# Mutating a minibinder against a *Sediminispirochaeta* ferredoxin

The target ferredoxin: MEFRFLLNGKAVTVNAAPEQMLINVLRNFFHIASVRRGCEGGLCGICSVLVDGVPIQSCLVPMFRTPGADIITEEGLREKGEYKDLLAAFAEADYHPCDYCRPSTMLIAYSILERSLEPKEAEILDAFSGKSCSCTDPEKIVKAIRSAGRIIKGHLRA

The starting minibinder, 87 residues long: GMSEKELRKFLLRQVKEVLKDNGLDPKELPDIKSVQVFQISEDDYVVVLELKNGKPLYQPVTPEEAALFRAARRISLEEVIEEAAAQ

Backbone model:
């Protein structure tokens, strides 16, 4: 069955079974390495991508839910100017997610900041509630994301 | 809201406005990677136009324009630009 959607800003088409999971299509057909395999049961959040600006676990998204969707992976995020601002902010907060968790962490951080460059602590902690990994430090995450908001705002001055 | 056709026209018009306001020729559409909108503070929004070759372009937008950019998230900006260039 043919599915058409946006992947990192580009319109793409793939033939897949409707019940096939998005993680498998992204990794095997599109060769998207940043989409990590984890528990494959919705528990860890490592496989998360942005679907229409929202962090969604790609291991739980069947292909029949993808028509017309706007899907962003870390590869797409790396092409945005704000990516380096996120990296700088994480360094300032001494927050160093491991290489396995970094892609989903960066995407969740971006989703928060896209909605508001002045996010509340509760909003940040809620967005990360779906990630269960040893490199999650709630105090440092809050500091990092608020720092990124200030850095990005400094570049966008209205 | 707006139909997909109306949102595509909105996107093209806004891209040309961003180019013009940043000193670029709105008739020469560059290779654009993406468009994002950020809320800096209450009622203060900025659109960011990411180019394949060059610095990002910025323009303040109204809250109403910001809502339209967010509604247009599913529209391929590359296709909108390619269609305009083919005319």
């Amino acid at each position: 069955m043919e599915f058409r959607f946006l992947l990192n800003g580009k319109a793409v088409t793939v033939n897949a079974a409707p019940e096939q999971m998005l993680i498998n299509v992204l990794r095997n057909f599109f060769h998207i390495a940043s989409v990590r395999r984890g528990c494959e049961g919705g528990l860890c959040g490592i496989c998360s991508v942005l679907v229409d600006g929202v962090p969604i676990q790609s291991c739980l998204v069947p292909m029949f839910r993808t028509p017309g969707a706007d899907i962003i992976t870390e590869e797409g995020l790396r092409e945005k100017g704000e990516y380096k601002d996120l990296l700088a902010a994480f360094a300032e907060a001494d927050y160093h997610p491991c290489d396995y968790c970094r892609p989903s962490t960066m995407l969740i951080a971006y989703s928060i900041l896209e909605r508001s460059l002045e996010p509340k602590e509760a909003e940040i902690l809620d967005a990360f509630s779906g990630k269960s990994c040893s490199c999650t430090d709630p105090e440092k995450i809050v500091k990092a994301i608020r720092s990124a908001g200030r850095i990005i705002k400094g570049h966008l001055r209205a | 809201g707006m139909s997909e056709k109306e949102l595509r026209k909105f996107l093209l018009r806004q891209v040309k406005e961003v180019l013009k306001d940043n000193g670029l020729d709105p008739k020469e559409l560059p290779d654009i990677k993406s468009v994002q909108v950020f809320q800096i503070s209450e009622d203060d929004y900025v659109v960011v136009l990411e180019l394949k070759n060059g610095k990002p372009l910025y323009q303040p937008v109204t809250p109403e324009e910001a809502a339209l950019f967010r509604a247009a998230r599913r529209i391929s900006l590359e296709e909108v630009i390619e269609e305009a260039a083919a005319q």

The binder's strands lie against a largely helical patch of the target that includes Glu82, Tyr110, Glu114, Leu117 and Leu156. Its second helix reaches target Asp52 and Asp70, and its third reaches target Arg4. All structures and binding effects here are computed, not measured, and may be mistaken.

Each trial alters the working design, the best so far, beginning with the starting sequence.

## Val46→Leu, Arg70→Ser and Ile75→Thr

What follows from a larger side chain in strand 2 and small polar ones in helix 2 and the next loop?

The variant scores far below the working design. Originally, binder Val46 rests against target Leu156, Arg70 hydrogen-bonds to the backbone of target Glu114, and Ile75 grazes target Leu6. The variant cannot be placed reliably, so its new contacts are unknown.

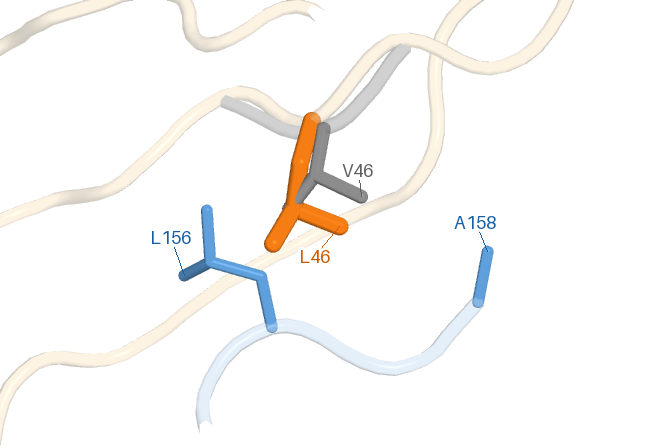
Val46→Leu, overlaid on the earlier pose near target Leu156 and Ala158, with the old side chain gray, the new one orange and target residues blue. Dashes in these pictures mark polar contacts in a single prediction; only those that persist from model to model count as bonds in the text.

## Gln36→Leu, Ile40→Leu and Arg74→His

How do two leucines in strand 1 and a histidine in helix 2 fare?

They are predicted to weaken binding greatly, and no dependable pose emerges. Leucine cannot reproduce Gln36's hydrogen bond to target Glu82, and it reshapes the side chain lying against target Lys153 and Leu156. Histidine, short and mostly neutral, probably cannot maintain Arg74's salt bridge to target Asp52.

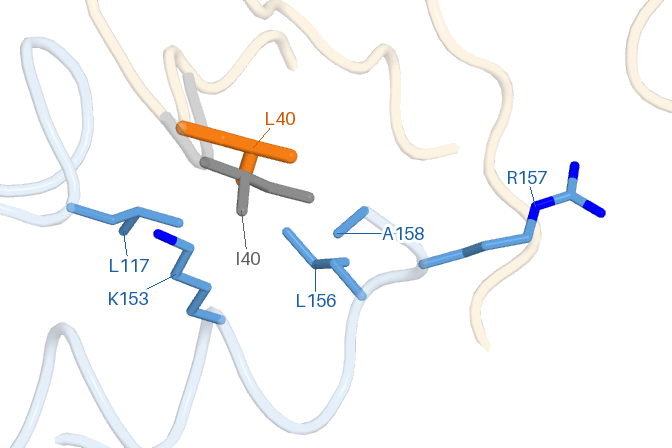
Ile40→Leu beside target Leu117, Lys153 and Leu156.

## Gln39→Ser, Tyr58→Phe and Glu79→Phe

What happens with serine in strand 1 and phenylalanines in strand 3 and helix 3?

This set is predicted to destabilize the complex severely, leaving its geometry uncertain. Gln39 pairs with target Leu117 through the backbone and Tyr58 leans on target Leu156, roles their replacements could in principle fill. Binder Glu79, however, loses the charge that pairs with target Arg4, one possible cause.

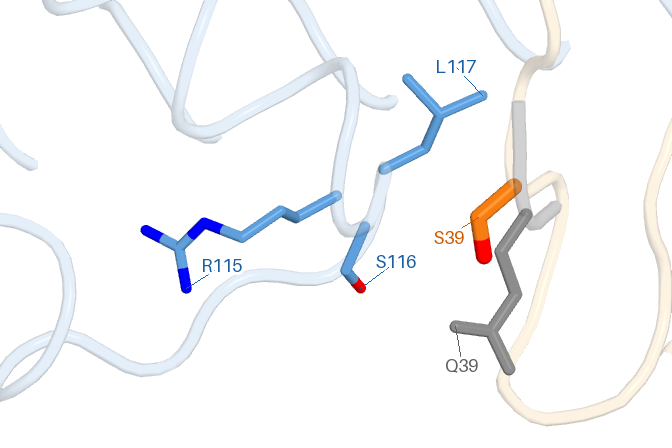
Gln39→Ser, overlaid on the earlier pose near target Arg115, Ser116 and Leu117.

## Ser34→Glu and Arg74→Thr

Where do glutamate in strand 1 and threonine in helix 2 leave the binder?

It scores far below the working design and has no trustworthy pose. Ser34 only brushes target Lys80, whereas Arg74 pairs with target Asp52 and hydrogen-bonds to the backbone of target Gly68. Threonine lacks arginine's charge and reach, though the added acid may also contribute.

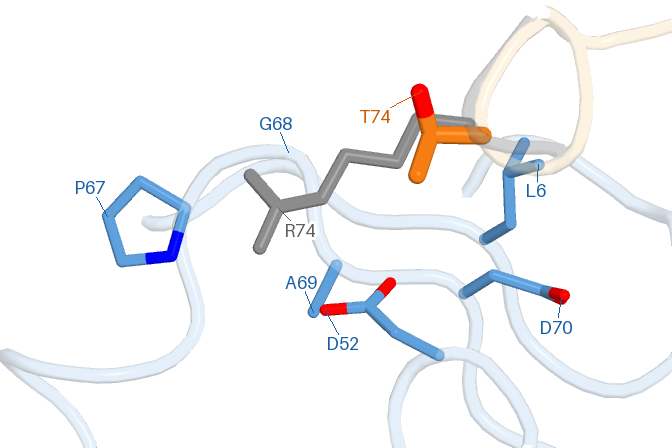
Arg74→Thr, overlaid on the earlier pose near target Asp52, Gly68 and Asp70.

## Lys33→Arg and Arg74→Trp

What comes of arginine in strand 1 together with tryptophan in helix 2?

Binding is predicted to weaken sharply, and the new contacts cannot be read. Arginine could plausibly preserve Lys33's hydrogen bond to the backbone of target Glu79. Suspicion therefore falls more on the bulky tryptophan, which offers target Asp52 no countercharge.

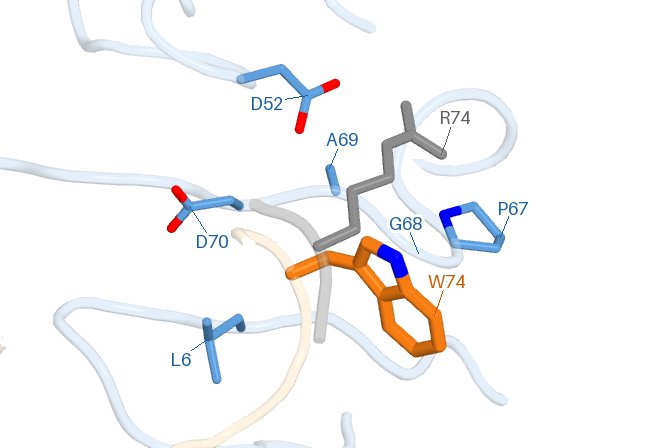
Arg74→Trp beside target Asp52, Gly68 and Asp70.

## Ile40→Asn and Ser76→His

How does the design respond to asparagine in strand 1 and histidine in the loop after helix 2?

It scores far below the working design, with no settled placement. Ile40 lies against target Lys153 and Leu156, while Ser76 hardly reaches target Leu6 and Gly9. A polar amide may suit the hydrocarbon around position 40 poorly, but the trial does not isolate it.

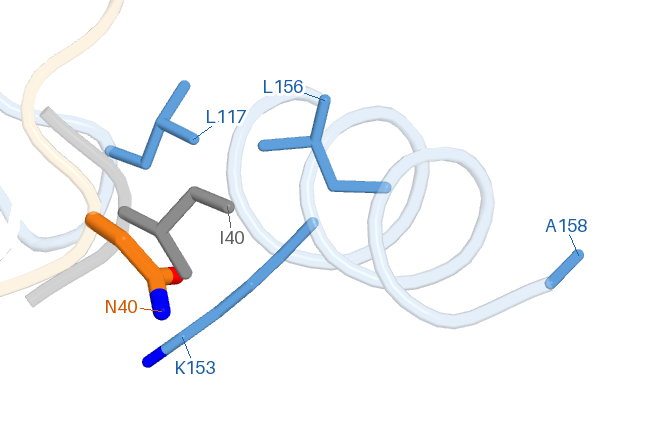
Ile40→Asn beside target Leu117, Lys153 and Leu156.

## Gln36→Arg, Tyr58→Ala and Ile75→Val

What is the effect of arginine in strand 1, with smaller side chains in strand 3 and the loop after helix 2?

The combination is predicted to strengthen binding, and all three mutations enter the working design. Where Gln36 offers target Glu82 a hydrogen bond, Arg36 forms a salt bridge and lies along both Glu82 and target Lys80. That pairing may outweigh repulsion from the lysine.

Ala58 retains only a glancing contact with target Leu156, which binder Ile40 also leaves. Val75, like isoleucine, just grazes target Leu6. Arginine is the likeliest contributor, although it is never tested alone.

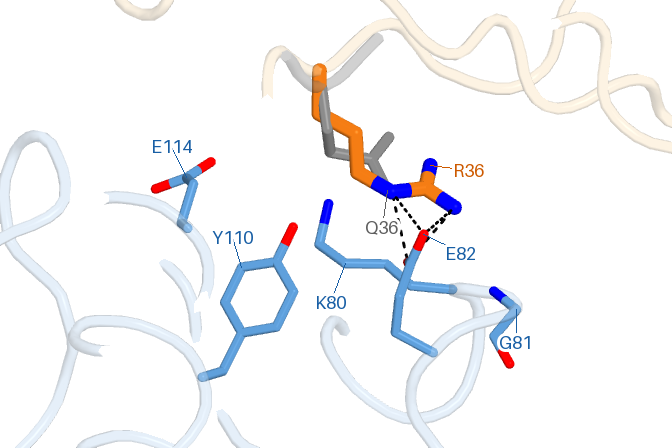
Gln36→Arg beside target Lys80, Glu82, Tyr110 and Glu114.

## Phe38→Gln and Arg73→Met

What do glutamine in strand 1 and methionine in helix 2 bring?

They are predicted to destabilize the complex greatly, and no reliable pose is found. In the working design, Phe38 nestles among target Glu82, Tyr110, Leu113, Glu114, Leu117 and Leu156, while Arg73 forms salt bridges with target Asp70 and Glu114. Glutamine lacks the broad nonpolar face and methionine the charge, so either loss could matter.

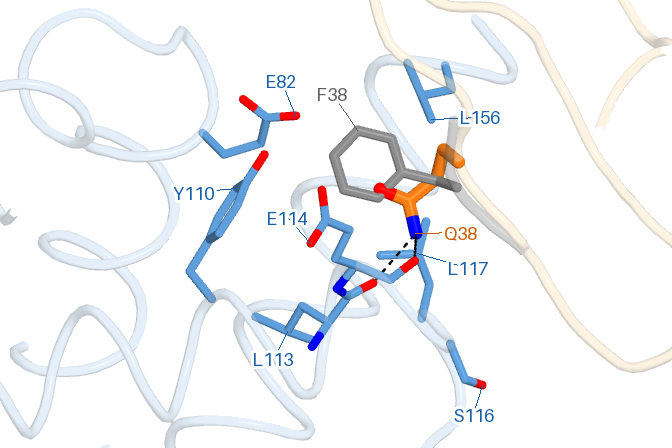
Phe38→Gln among target Tyr110, Leu113, Leu117 and Leu156.

## Glu50→Met, Arg74→Ala and Glu79→Val

What if charged residues in strand 2, helix 2 and helix 3 turn nonpolar?

The result scores far below the working design, and its placement is unresolved. Methionine removes a like charge near target Glu82, but also the group that hydrogen-bonds to the backbone of target Gly81. Alanine and valine cannot form the salt bridges to target Asp52 and Arg4, probably a greater cost than any relief.

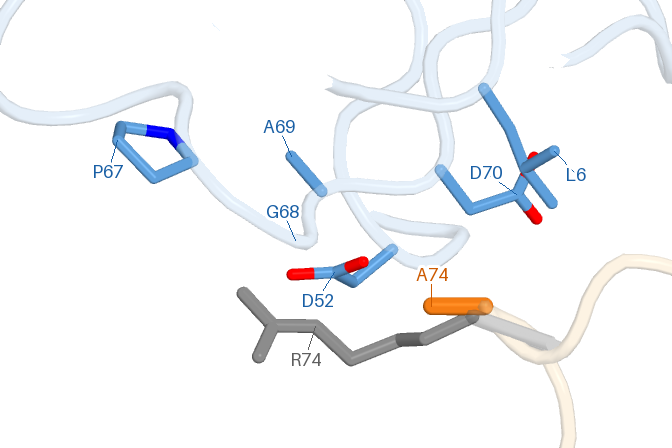
Arg74→Ala beside target Asp52, Gly68 and Asp70.

## Lys33→Ser, Phe38→Tyr and Arg74→Phe

How do serine and tyrosine in strand 1 combine with phenylalanine in helix 2?

Together they are predicted to weaken binding by a wide margin. Ser33 gives up lysine's salt bridge and hydrogen bond to target Glu79. Phe74 loses the pairing with target Asp52 and merely skims the surface. Tyr38 gains a hydrogen bond to target Glu82 but leaves target Tyr110. Binder Val46 and Glu50 also lose their holds on target Leu156 and Gly81, so the cost may be widely spread.

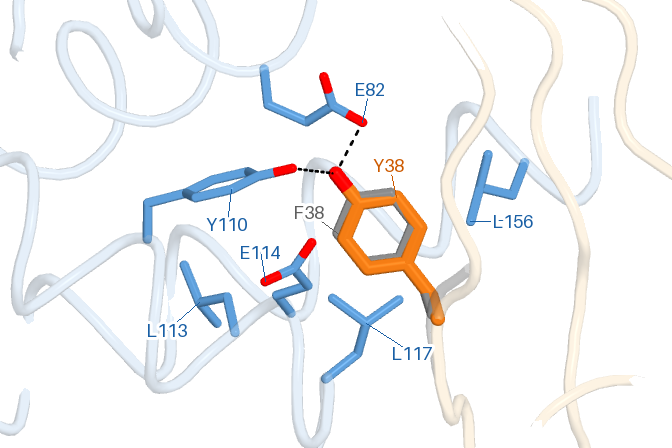
Phe38→Tyr among target Glu82, Tyr110, Leu113 and Leu156.

## Phe38→Leu, Val46→Leu and Arg70→Asp

What results from leucines in strands 1 and 2 and a charge reversal in helix 2?

This variant scores below the working design. Leu38 still meets target Glu82 and Glu114 but misses the ring's hydrophobic partners, suggesting that it underfills the site. Leu46 keeps valine's contact with target Leu156. Asp70 loses the hydrogen bond to target Glu114, and binder Glu50 its bond to target Gly81. A new backbone bond from Gln39 to target Glu114 apparently cannot compensate.

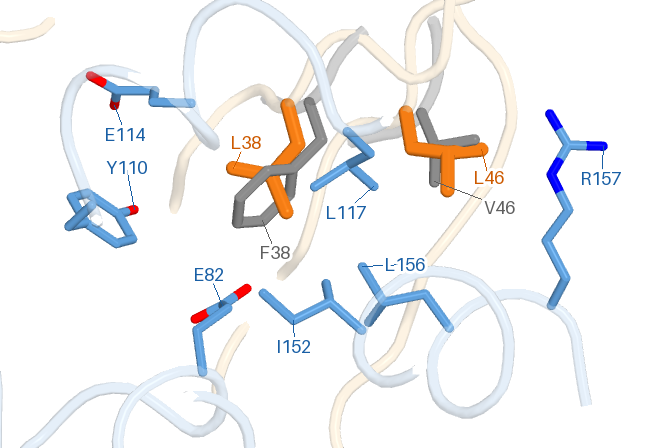
Phe38→Leu and Val46→Leu near target Glu82, Tyr110, Glu114 and Leu156.

## Ile40→Phe, Asp44→Asn and Arg74→Glu

How do a ring in strand 1, an amide in strand 2 and an acid in helix 2 perform?

They are predicted to destabilize the complex severely, with no credible pose. Ile40 rests on target Lys153, where a ring may fit poorly, and Asp44 scarcely meets target Arg157. The clearest chemical concern is Glu74, which would face target Asp52 with a like charge.

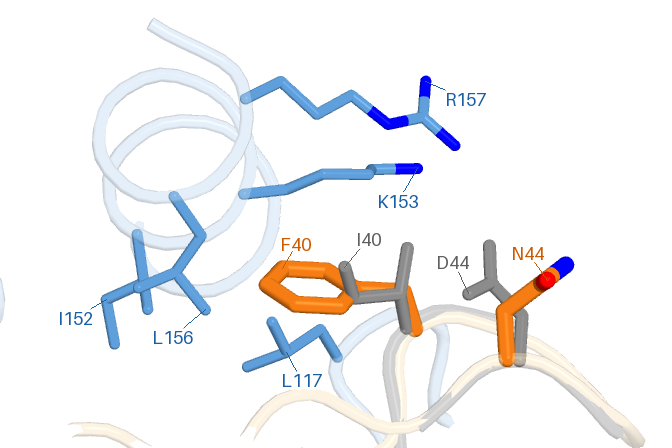
Ile40→Phe and Asp44→Asn, overlaid on the earlier pose near target Lys153, Leu156 and Arg157.

## Ser41→Tyr and Glu78→His

What changes with tyrosine in strand 1 and histidine in helix 3?

The pair scores far below the working design. Ser41 only brushes target Glu118, whereas Tyr41 lies against target Glu118 and Arg157 and hydrogen-bonds to the latter. Binder position 78 stays marginal, grazing target Gly9 but no longer Lys10. These contacts do not explain the drop.

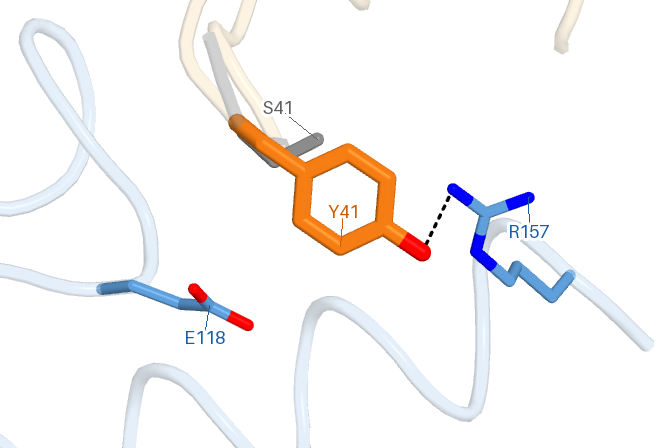
Ser41→Tyr beside target Glu118 and Arg157.

## Glu50→Tyr, Arg73→Val and Arg74→Thr

What happens when strand 2 takes a tyrosine and helix 2 takes two short, branched residues?

Binding is predicted to weaken. The binder shifts, and Tyr50 trades glutamate's hydrogen bond to target Gly81 for one to target Asp85, while resting on Gly81 and Glu82. Arg36 leaves target Lys80 and gains target Tyr110 and Glu114, and Phe38 reaches target Ile152.

However, Val73 and Thr74 make no lasting contact, abandoning the salt bridges to target Asp52, Asp70 and Glu114, and Lys33 loses its bridge to target Glu79. The new contacts may offset those losses only partly.

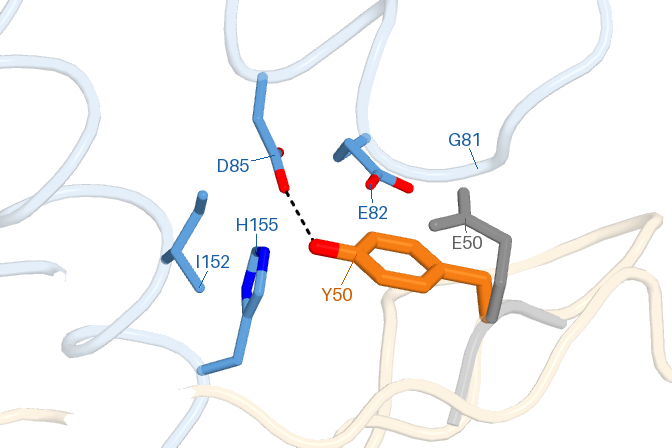
Glu50→Tyr near target Gly81, Glu82 and Asp85, with the old binder overlaid on the new pose.

## Gln39→Met and Pro56→Arg

Where do methionine in strand 1 and arginine in strand 3 take the design?

They are predicted to stabilize the complex, and both join the working design. Met39 preserves the backbone hydrogen bond with target Leu117 and adds contact with target Ser116. Pro56 has no steady partner, but Arg56 lies against target Gly81 and His155 and forms salt bridges with target Glu82 and Asp85.

Nearby, Ile40 now rests on target Leu117 and holds target Lys153 through a backbone hydrogen bond instead, while Ala58 takes over from Val46 against target Leu156. Matching the acidic patch is a plausible reason for the gain, though the mutations' shares cannot be separated.

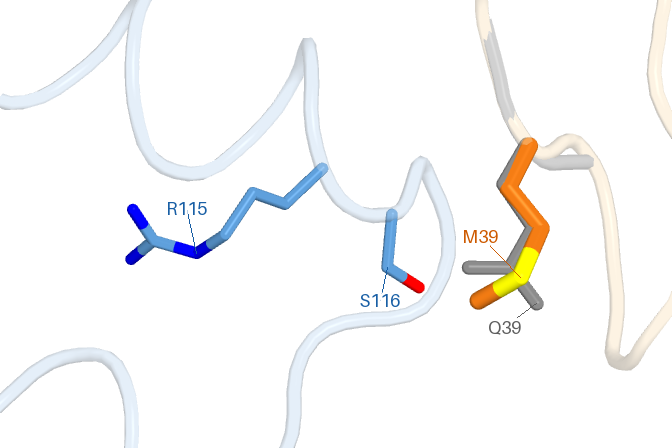
Gln39→Met beside target Arg115 and Ser116.

## Lys5→Ala and Lys9→Ala

What does trimming two lysines in helix 1 do?

The variant scores about level with the working design and is not kept. Neither position steadily touches the target before or after, which probably explains the indifference.

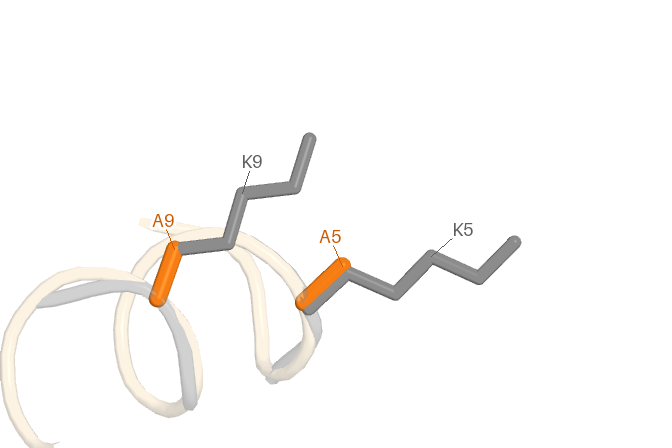
Lys5→Ala and Lys9→Ala, with no target residue close enough to draw.

## Lys5→Ala, Ile40→Leu and Glu50→Gln

How do alanine in helix 1, leucine in strand 1 and glutamine in strand 2 compare?

Predicted binding is essentially unchanged, so the working design stands. Ala5 remains out of contact. Leu40 keeps isoleucine's interactions and also leans on target Lys153. Gln50 removes the like charge near target Glu82, retains the bond to target Gly81 and adds one to the backbone of target Glu79, which binder Lys33 releases. These changes may cancel.

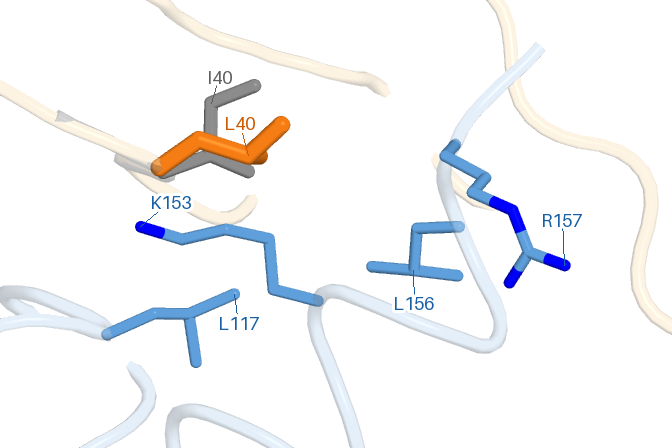
Ile40→Leu beside target Leu117, Lys153, Leu156 and Arg157.

## The resulting design

The best design carries Gln36→Arg, Gln39→Met, Pro56→Arg, Tyr58→Ala and Ile75→Val. It scores far above the start, and its interface is predicted with confidence.

Its sequence: GMSEKELRKFLLRQVKEVLKDNGLDPKELPDIKSVRVFMISEDDYVVVLELKNGKRLAQPVTPEEAALFRAARRVSLEEVIEEAAAQ

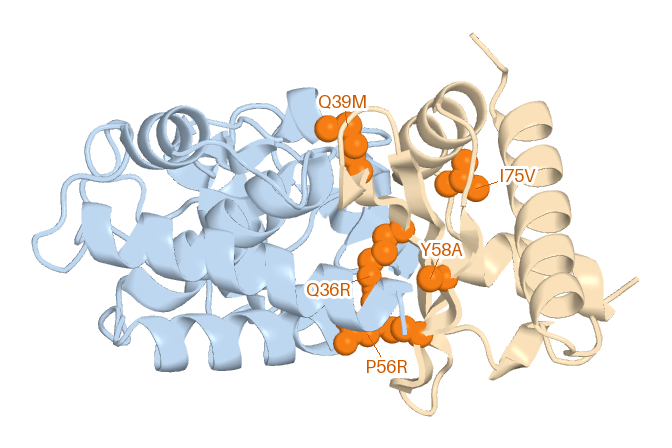
The whole final complex, with the target pale blue, the binder pale orange and side chains that differ from the start as orange spheres.

## What this target wants from a binder

The predictions favor an aromatic anchor flanked by long, positive side chains. Binder Phe38 fills the site lined by target Tyr110, Leu113, Leu117 and Leu156, supported by the small nonpolar Val48 and Ala58. Binder position 39 pairs its backbone with target Leu117, and position 40 accepts isoleucine or, in the final setting, leucine.

Arginines at binder positions 36 and 56 suit the acidic patch around target Glu82 and Asp85, while those at 70, 73 and 74 engage target Glu114, Asp70 and Asp52. Binder Lys33 and Glu50 supply hydrogen bonds to the target backbone, and binder Glu79 complements target Arg4.

The predictions argue against replacing Phe38 or the helix 2 arginines: every variant that does so scores below its working design, although each carries other mutations too. Added contact alone is no guarantee of a predicted gain, as the Tyr41 and Tyr50 variants show.